# Nanobody variants against a PadR family regulator

The target is a PadR family transcriptional regulator from Flavobacterium.

Target sequence: MKPEEIISWIFLALGISSKNEAVGYERISQIADGINHAIPTHKEIQFSINWLISKNLVSKNDKKYSLSENGKILFSKSEIKSQILLSLWKELEHEIKLLNSDIA

Starting nanobody, numbered sequentially along its chain: QVQLQESGGGLVQAGGSLRLSCAASGSISDFENMGWYRQAPGKQREFVAISIAGWIDLAGSVKGRFTISRDNAKNTVYLQMNSLEPEDTAVYYCNVRDPNGRYWGQGTQVTVSA

Modelled complex:
Amino acid sequence: MKPEEIISWIFLALGISSKNEAVGYERISQIADGINHAIPTHKEIQFSINWLISKNLVSKNDKKYSLSENGKILFSKSEIKSQILLSLWKELEHEIKLLNSDIA
Amino acid sequence: QVQLQESGGGLVQAGGSLRLSCAASGSISDFENMGWYRQAPGKQREFVAISIAGWIDLAGSVKGRFTISRDNAKNTVYLQMNSLEPEDTAVYYCNVRDPNGRYWGQGTQVTVSA
Repeated sequence: MKPEEIISWIFLALGISSKNEAVGYERISQIADGINHAIPTHKEIQFSINWLISKNLVSKNDKKYSLSENGKILFSKSEIKSQILLSLWKELEHEIKLLNSDIA
Repeated sequence: QVQLQESGGGLVQAGGSLRLSCAASGSISDFENMGWYRQAPGKQREFVAISIAGWIDLAGSVKGRFTISRDNAKNTVYLQMNSLEPEDTAVYYCNVRDPNGRYWGQGTQVTVSA
């Protein structure tokens, strides 16, 4: 998988799982496994979370993670366009690609 | 331990319908991540449908014919199968995931005759 696909996969899992409270790697992994039918590696989760924090889309508190306000806005924007899980993942990947290309 | 009780399988003619049910219970943190997979003889188990905290996904081969729904009060997920084809013949497995692992039912046979 390409980095943006991995990042969007983990972002989607976090957005779903952290709606009511911040969550740890195990909960993120559980939801991510359901999305892609594959358990994410520790490296995939760590890389994705670090990137998402660096973009102010994810907040960390004592080894637990949730969406930041900007992350919630991005998630809600993509959610409006699709209620089907695979389509939501593709929309989030598109948005993450745009953020990555804007680094310049 | 997690227990999954599947029901609703059987023999049906092509074009017919079946509804599968899977009730989950046991020592699990939540039942938000439940779905259906199937395995035909000589083939690998493949994804059919999933429900994750109210979001759904369906395999392309069943989109438009199958529907997944859930009853949160009963920790039960349903697979409504319409317009069944002989190619849908398989053992259908219920699945639930929690932070500690994946849990599978014993499966229910669906057979679609011409």

All structures and outcomes here are computed predictions, and none has been checked by experiment.

## CDR2 and CDR3 against the target helices

The first variant swaps binder Ile50 to Pro and Arg97 to Leu, and ranks far worse than the start. In the starting design, Ile50 in CDR2 rests on target Gly34, and Arg97 in CDR3 forms a salt bridge with target Asp33. Leucine cannot pair with that charge and proline may distort the strand, but the variant has no reliable pose to inspect.

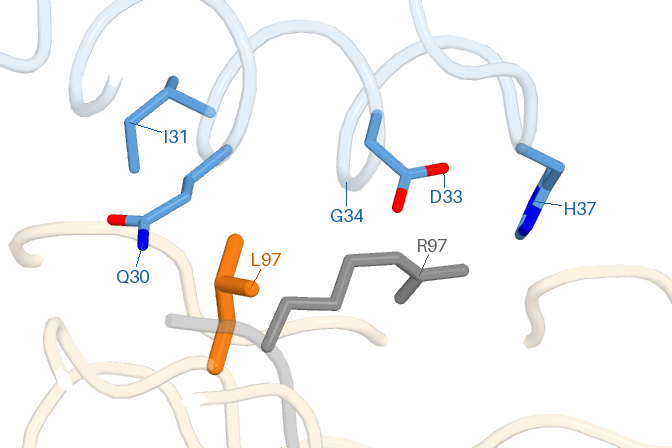
Binder Arg97 to Leu near target Gln30, Asp33 and Gly34, with the old side chain gray, the new one orange and target residues blue. These views use one predicted model apiece and draw its polar contacts as dashes; the discussion ignores those that don't recur across predictions.

Swapping binder Trp55 to Lys, Ile56 to Tyr and Arg97 to Tyr ranks far better. Lys55 keeps tryptophan's packing against target Ile16, Glu79, Gln83, Leu85 and Leu88 and adds a salt bridge to Glu79, so a long chain with a positive tip seems to suit this greasy patch with an acidic edge. Tyr56 adds a backbone hydrogen bond to target Gln83, while Tyr97 gives up the bridge to target Asp33 but still packs there. The swaps share the credit, and this variant becomes the parent sequence for further changes.

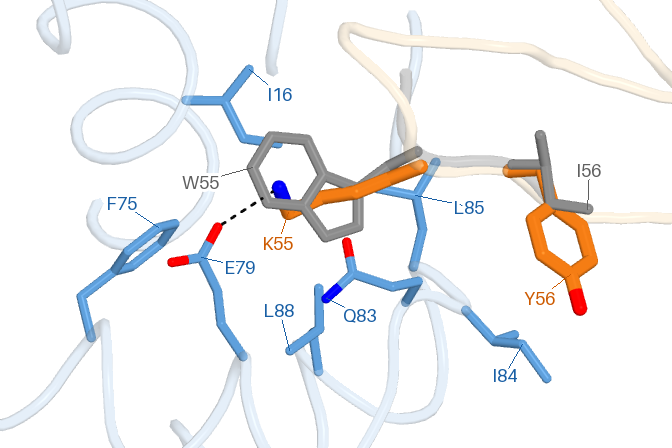
Binder Trp55 to Lys and Ile56 to Tyr beside target Ile16, Glu79, Gln83 and Ile84.

With Asp30 to Leu and Ile50 to Tyr, the binder ranks far worse and cannot be placed with confidence. Leucine removes the charge that pairs with target Arg27, and tyrosine may be too large for the space over target Gly34.

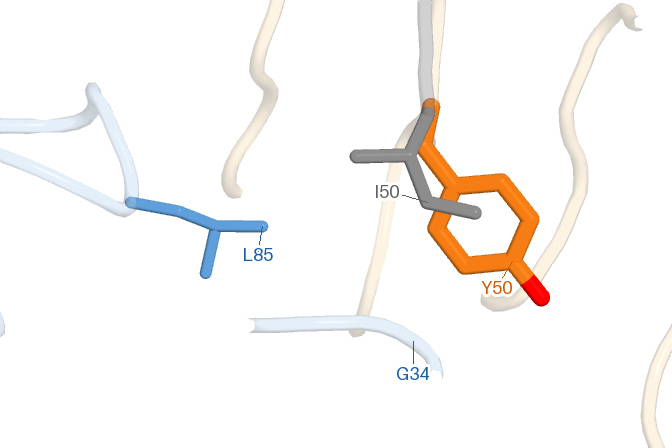
Binder Ile50 to Tyr near target Gly34 and Leu85.

Binder Ala53 to Asp with Pro99 to Gly ranks better. Alanine only grazes target Ile16, whereas aspartate forms a salt bridge with target Lys19. Gly99 makes little contact, but its flexibility may help CDR3 settle: binder Asn100 gains a hydrogen bond to target Glu26, and binder Tyr97 shifts its packing from target Gly34 to Ile39. Both swaps enter the parent sequence.

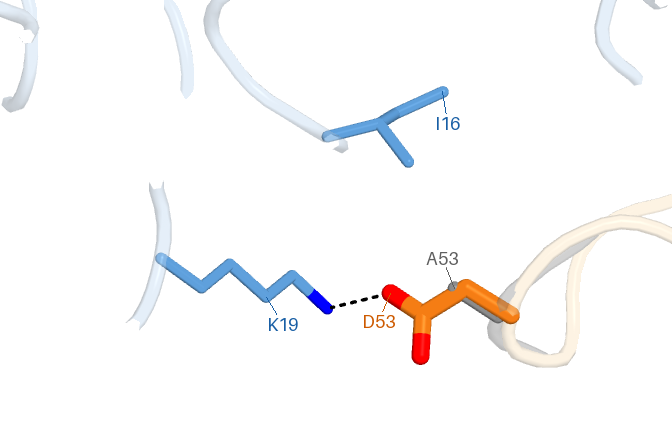
Binder Ala53 to Asp beside target Ile16 and Lys19.

## CDR2 and the target surface around Gln83 to Leu85

Changing binder Lys55 to Thr and Tyr56 to Trp gives a far worse ranking. The short threonine packs only against target Leu85, and the salt bridges to target Glu79 and Lys19 disappear. Trp56 still lies on target Ile84 but loses the backbone bond to Gln83. Lost reach at position 55 is a plausible cause.

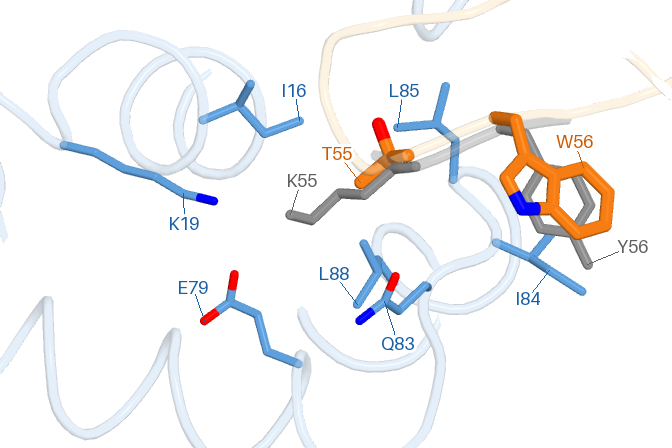
Binder Lys55 to Thr and Tyr56 to Trp among target Glu79, Gln83, Ile84 and Leu85.

A variant carrying binder Ile52 to Trp, Tyr97 to Ser and Asp98 to Ser ranks far worse, with no dependable pose. In the parent sequence, Ile52 fits against target Ile31, Gly34 and Leu85, where tryptophan may be crowded. Serine is probably too small to replace the packing of Tyr97.

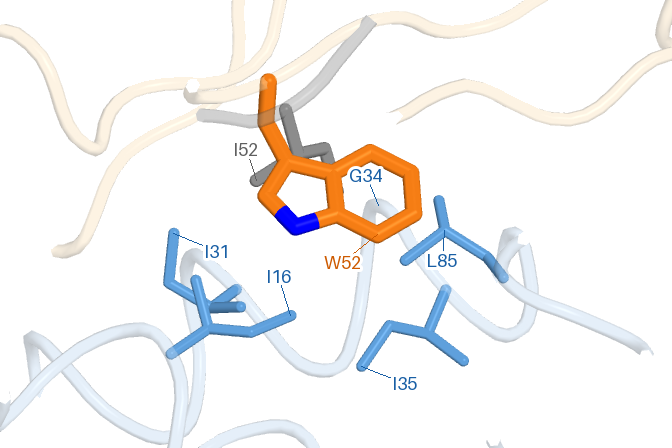
Binder Ile52 to Trp, laid onto the earlier design's pose, near target Ile31, Gly34 and Leu85.

Binder Ile50 to Pro with Tyr56 to Phe also ranks far worse, and its placement is uncertain. Phenylalanine removes only a hydroxyl, whereas proline restricts the binder's backbone opposite target Gly34. Proline is the likelier culprit, though neither swap is tested alone.

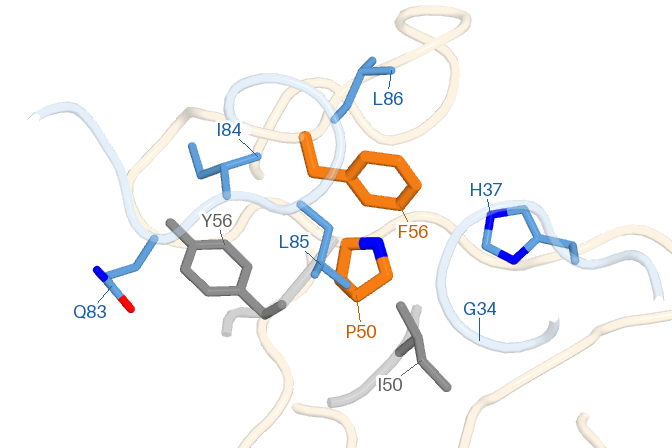
Binder Tyr56 to Phe and Ile50 to Pro, laid onto the earlier design's pose, near target Gly34, Ile84 and Leu85.

Together, binder Asp53 to Gly, Tyr56 to Ile and Arg102 to Lys rank far worse. Ile56 preserves the backbone pairing with the target loop, and Lys102 keeps the salt bridge to target Asp33. Gly53 forfeits the bridge to target Lys19, which may matter most, although CDR3 also loses contact with target Glu26 and Ile39.

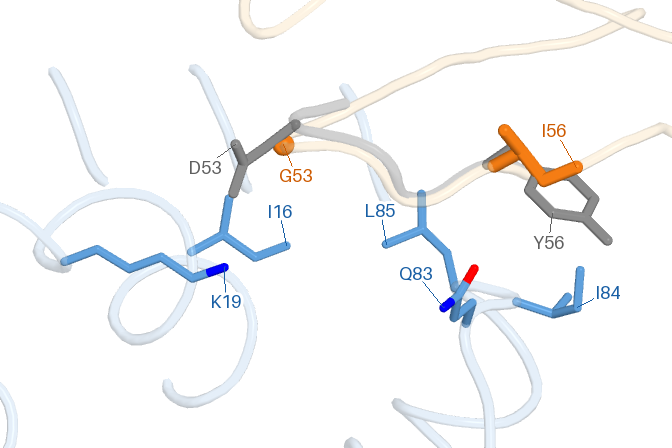
Binder Tyr56 to Ile and Asp53 to Gly near target Lys19, Gln83 and Ile84.

The ranking is far worse for binder Gly54 to Thr with Tyr56 to Val. Position 54 only brushes target Gln83 either way. Val56 retains the backbone bonds but no longer packs against target Ile84. That loss could contribute, as could strain from replacing a flexible glycine in the loop.

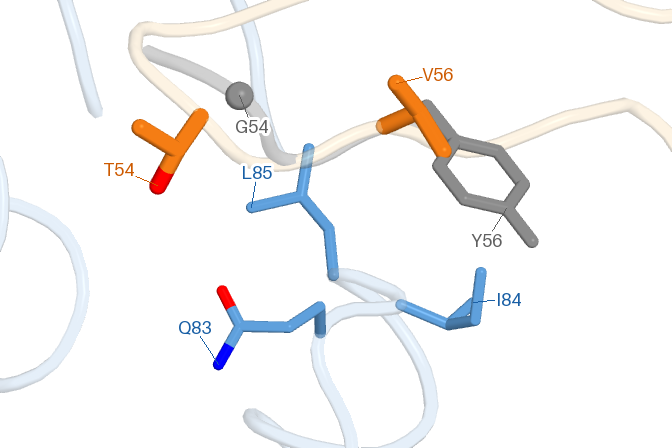
Binder Tyr56 to Val and Gly54 to Thr along target Gln83, Ile84 and Leu85.

Swapping binder Lys55 to Leu and Tyr56 to Ile ranks far worse. Leucine keeps most of lysine's packing but loses target Glu79 and its salt bridge, while Ile56 here drops the backbone bond to target Gln83. As with tryptophan and threonine at 55, packing without the charge appears less favorable.

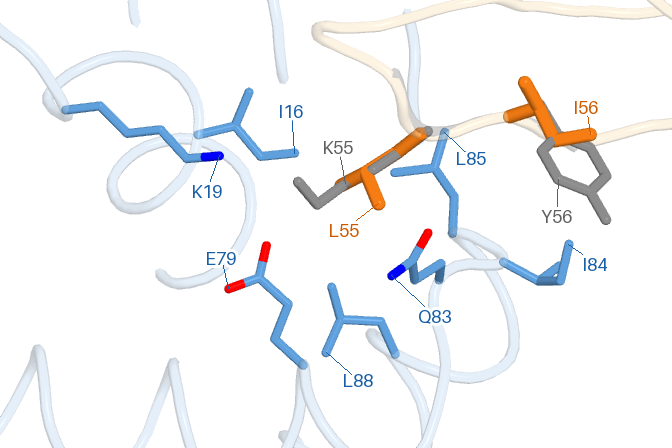
Binder Lys55 to Leu and Tyr56 to Ile beside target Glu79, Gln83, Ile84 and Leu88.

## The target face from Glu26 to Ile35

Binder Asn33 to Trp plus Ile52 to Gln ranks far worse and yields no trustworthy pose. In the parent sequence, Asn33 hydrogen-bonds to the backbone of target Gln30. Tryptophan may overfill that spot, while glutamine brings a polar amide to the nonpolar surface of target Ile31 and Leu85.

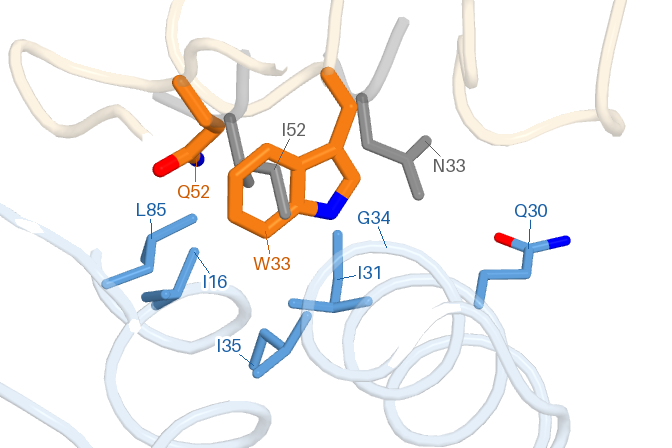
Binder Asn33 to Trp and Ile52 to Gln near target Gln30, Ile31 and Gly34.

The variant with binder Asp30 to Trp, Asp57 to Pro and Tyr97 to Leu ranks far worse. Its position on the target is unresolved, so only the old contacts offer clues. The swaps remove the charge partner of target Arg27 and may disturb packing on target Leu85, Gln30 and Asp33.

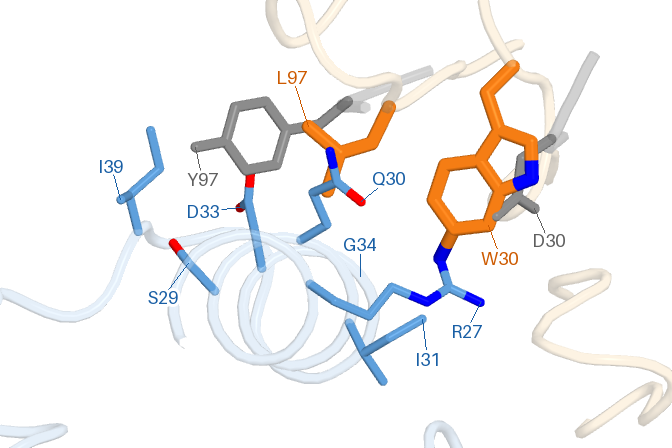
Binder Tyr97 to Leu and Asp30 to Trp near target Arg27, Gln30 and Asp33.

Changing binder Asp30 to Gln and Ile50 to Leu ranks far worse. Neutral Gln30 loses the salt bridge to target Arg27, and Leu50 only skims target Gly34, where isoleucine packs. Binder Ile52 and Tyr97 also lose contacts on this helix, suggesting that modest changes in charge or branching can unsettle the wider fit.

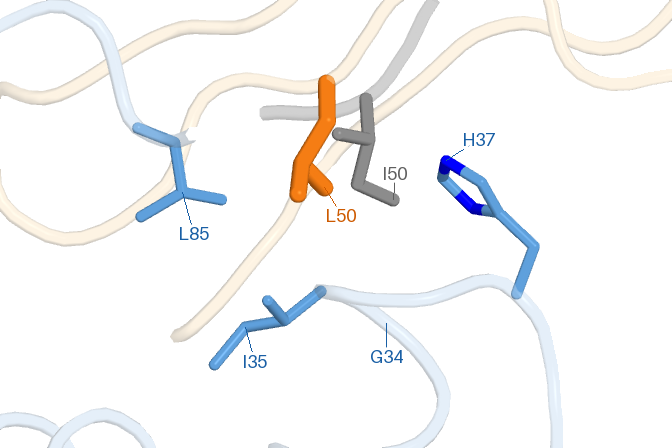
Binder Ile50 to Leu beside target Gly34, Ile35 and Leu85.

Binder Tyr97 to Met with Asn100 to Val ranks worse. Methionine stays against target Gln30 but lacks tyrosine's packing on Asp33 and Ile39, and valine cannot keep the hydrogen bond to target Glu26. Either loss could account for the decline.

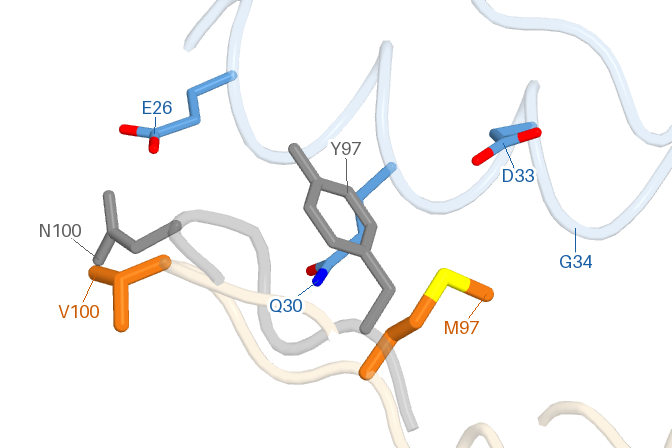
Binder Tyr97 to Met and Asn100 to Val near target Glu26, Gln30 and Asp33, with the old binder laid onto the new pose.

A far worse ranking follows from binder Tyr56 to His and Tyr97 to Leu. His56 keeps its backbone bonds but stops packing on target Ile84, and Leu97 packs only on target Gln30. Binder Glu32 also loses its salt bridge to target Arg27. New backbone bonds from CDR3 to target Gln30 apparently do not compensate.

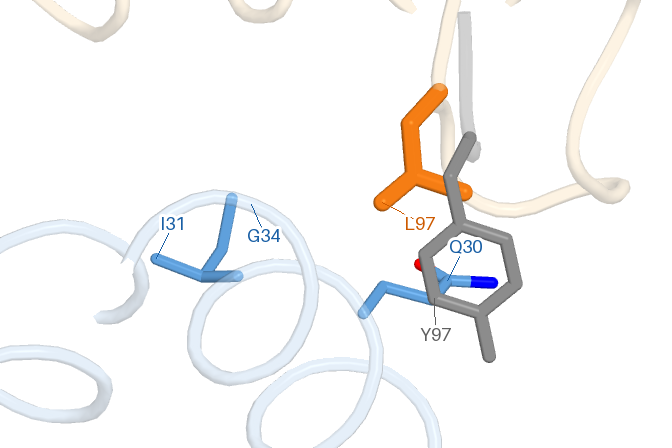
Binder Tyr97 to Leu near target Gln30, Ile31 and Gly34, with the old binder laid onto the new pose.

## CDR1 and CDR2 around target Ile31

Swapping binder Ser29 to Thr and Asn33 to Leu ranks better. Position 29 makes no lasting target contact in either form. Leu33 trades a hydrogen bond to target Gln30 for packing on Ile31 and Gly34, a nonpolar surface that plausibly suits it. Binder Phe31 gains contacts with target Asn20 and Arg27, while binder Glu32 loses its salt bridge and Ile52 shifts toward target Ile16. The parent sequence takes both swaps.

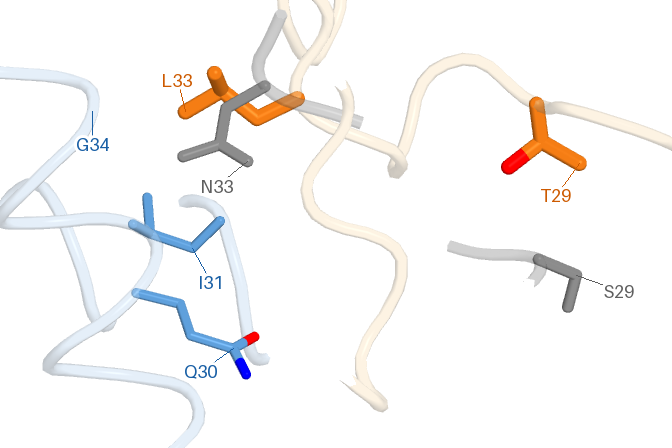
Binder Asn33 to Leu and Ser29 to Thr, with target Gln30, Ile31 and Gly34.

With Ile28 to Asp and Glu32 to Leu, the binder ranks worse. Leu32 now packs on target Ile31, but binder Leu33 loses that contact and binder Phe31 loses its hold on target Asn20 and Arg27. The leucines may compete for one surface. Position 28 has no steady target contact, so contacts cannot explain any part it plays.

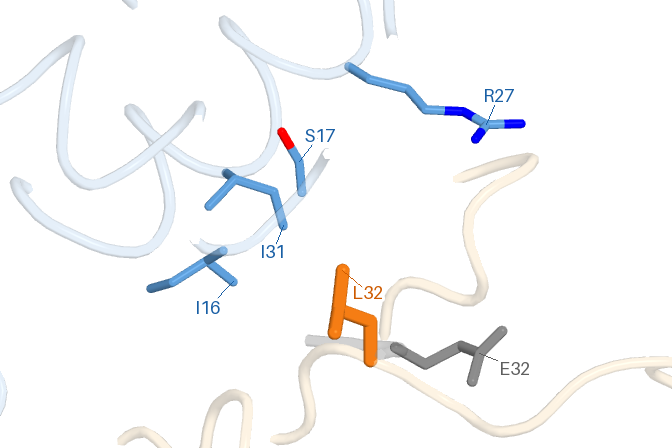
Binder Glu32 to Leu near target Ile16, Arg27 and Ile31.

Binder Ile50 to Phe, Ile52 to Thr and Asp98 to Lys together rank far worse. Phe50 spreads from target Leu85 onto Gly34, Ile35 and His37, but Thr52 loses target Ile31 and binder Asp57 leaves target Leu85. Lys98 puts a positive charge near target Arg27, though it hardly makes contact. The added bulk may come at the expense of neighboring packing.

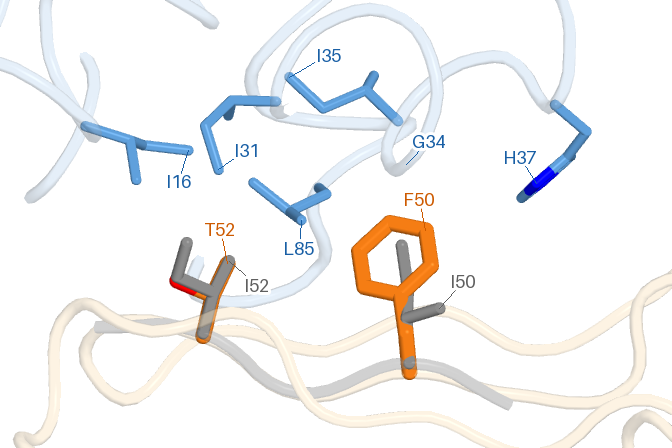
Binder Ile50 to Phe and Ile52 to Thr among target Ile16, Ile31, Gly34 and Leu85.

## The whole interface

The best design ranks far better than the start and has a confidently predicted interface. It carries the new residues Thr29, Leu33, Asp53, Lys55, Tyr56, Tyr97 and Gly99.

Final sequence: QVQLQESGGGLVQAGGSLRLSCAASGSITDFELMGWYRQAPGKQREFVAISIDGKYDLAGSVKGRFTISRDNAKNTVYLQMNSLEPEDTAVYYCNVYDGNGRYWGQGTQVTVSA

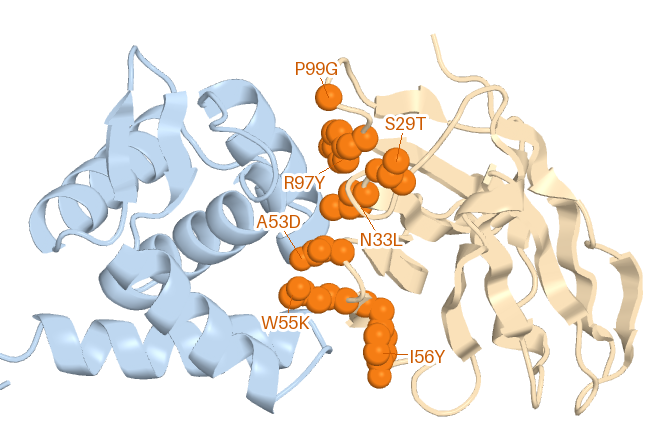
The final complex, with the target pale blue, the binder pale orange and side chains that differ from the start as orange spheres.

Every variant combines swaps, so preferences at single positions are inferences. In CDR2, the predictions favor an acid at binder position 53 for target Lys19, and a long, positive side chain at 55 that packs on target Ile16, Leu85 and Leu88 while reaching Glu79. They favor tyrosine at 56, covering target Ile84 as its backbone pairs with the target loop.

Around target Ile31, Gly34 and Leu85, they favor medium-sized aliphatic residues: binder Leu33, Ile50 and Ile52. Binder Tyr97 supplies broad packing on target Gln30 and Asp33, with binder Arg102 pairing with that aspartate. Binder Phe31 meets target Lys19 and Asn20, and framework Tyr37 and Phe47 meet target His37, though no variant tests these positions.

The predictions argue against proline or aromatic bulk at binder position 50, bulky or polar residues at 52, and smaller replacements for Tyr56 or Tyr97. They also disfavor removing the charges at 30, 53 or 55.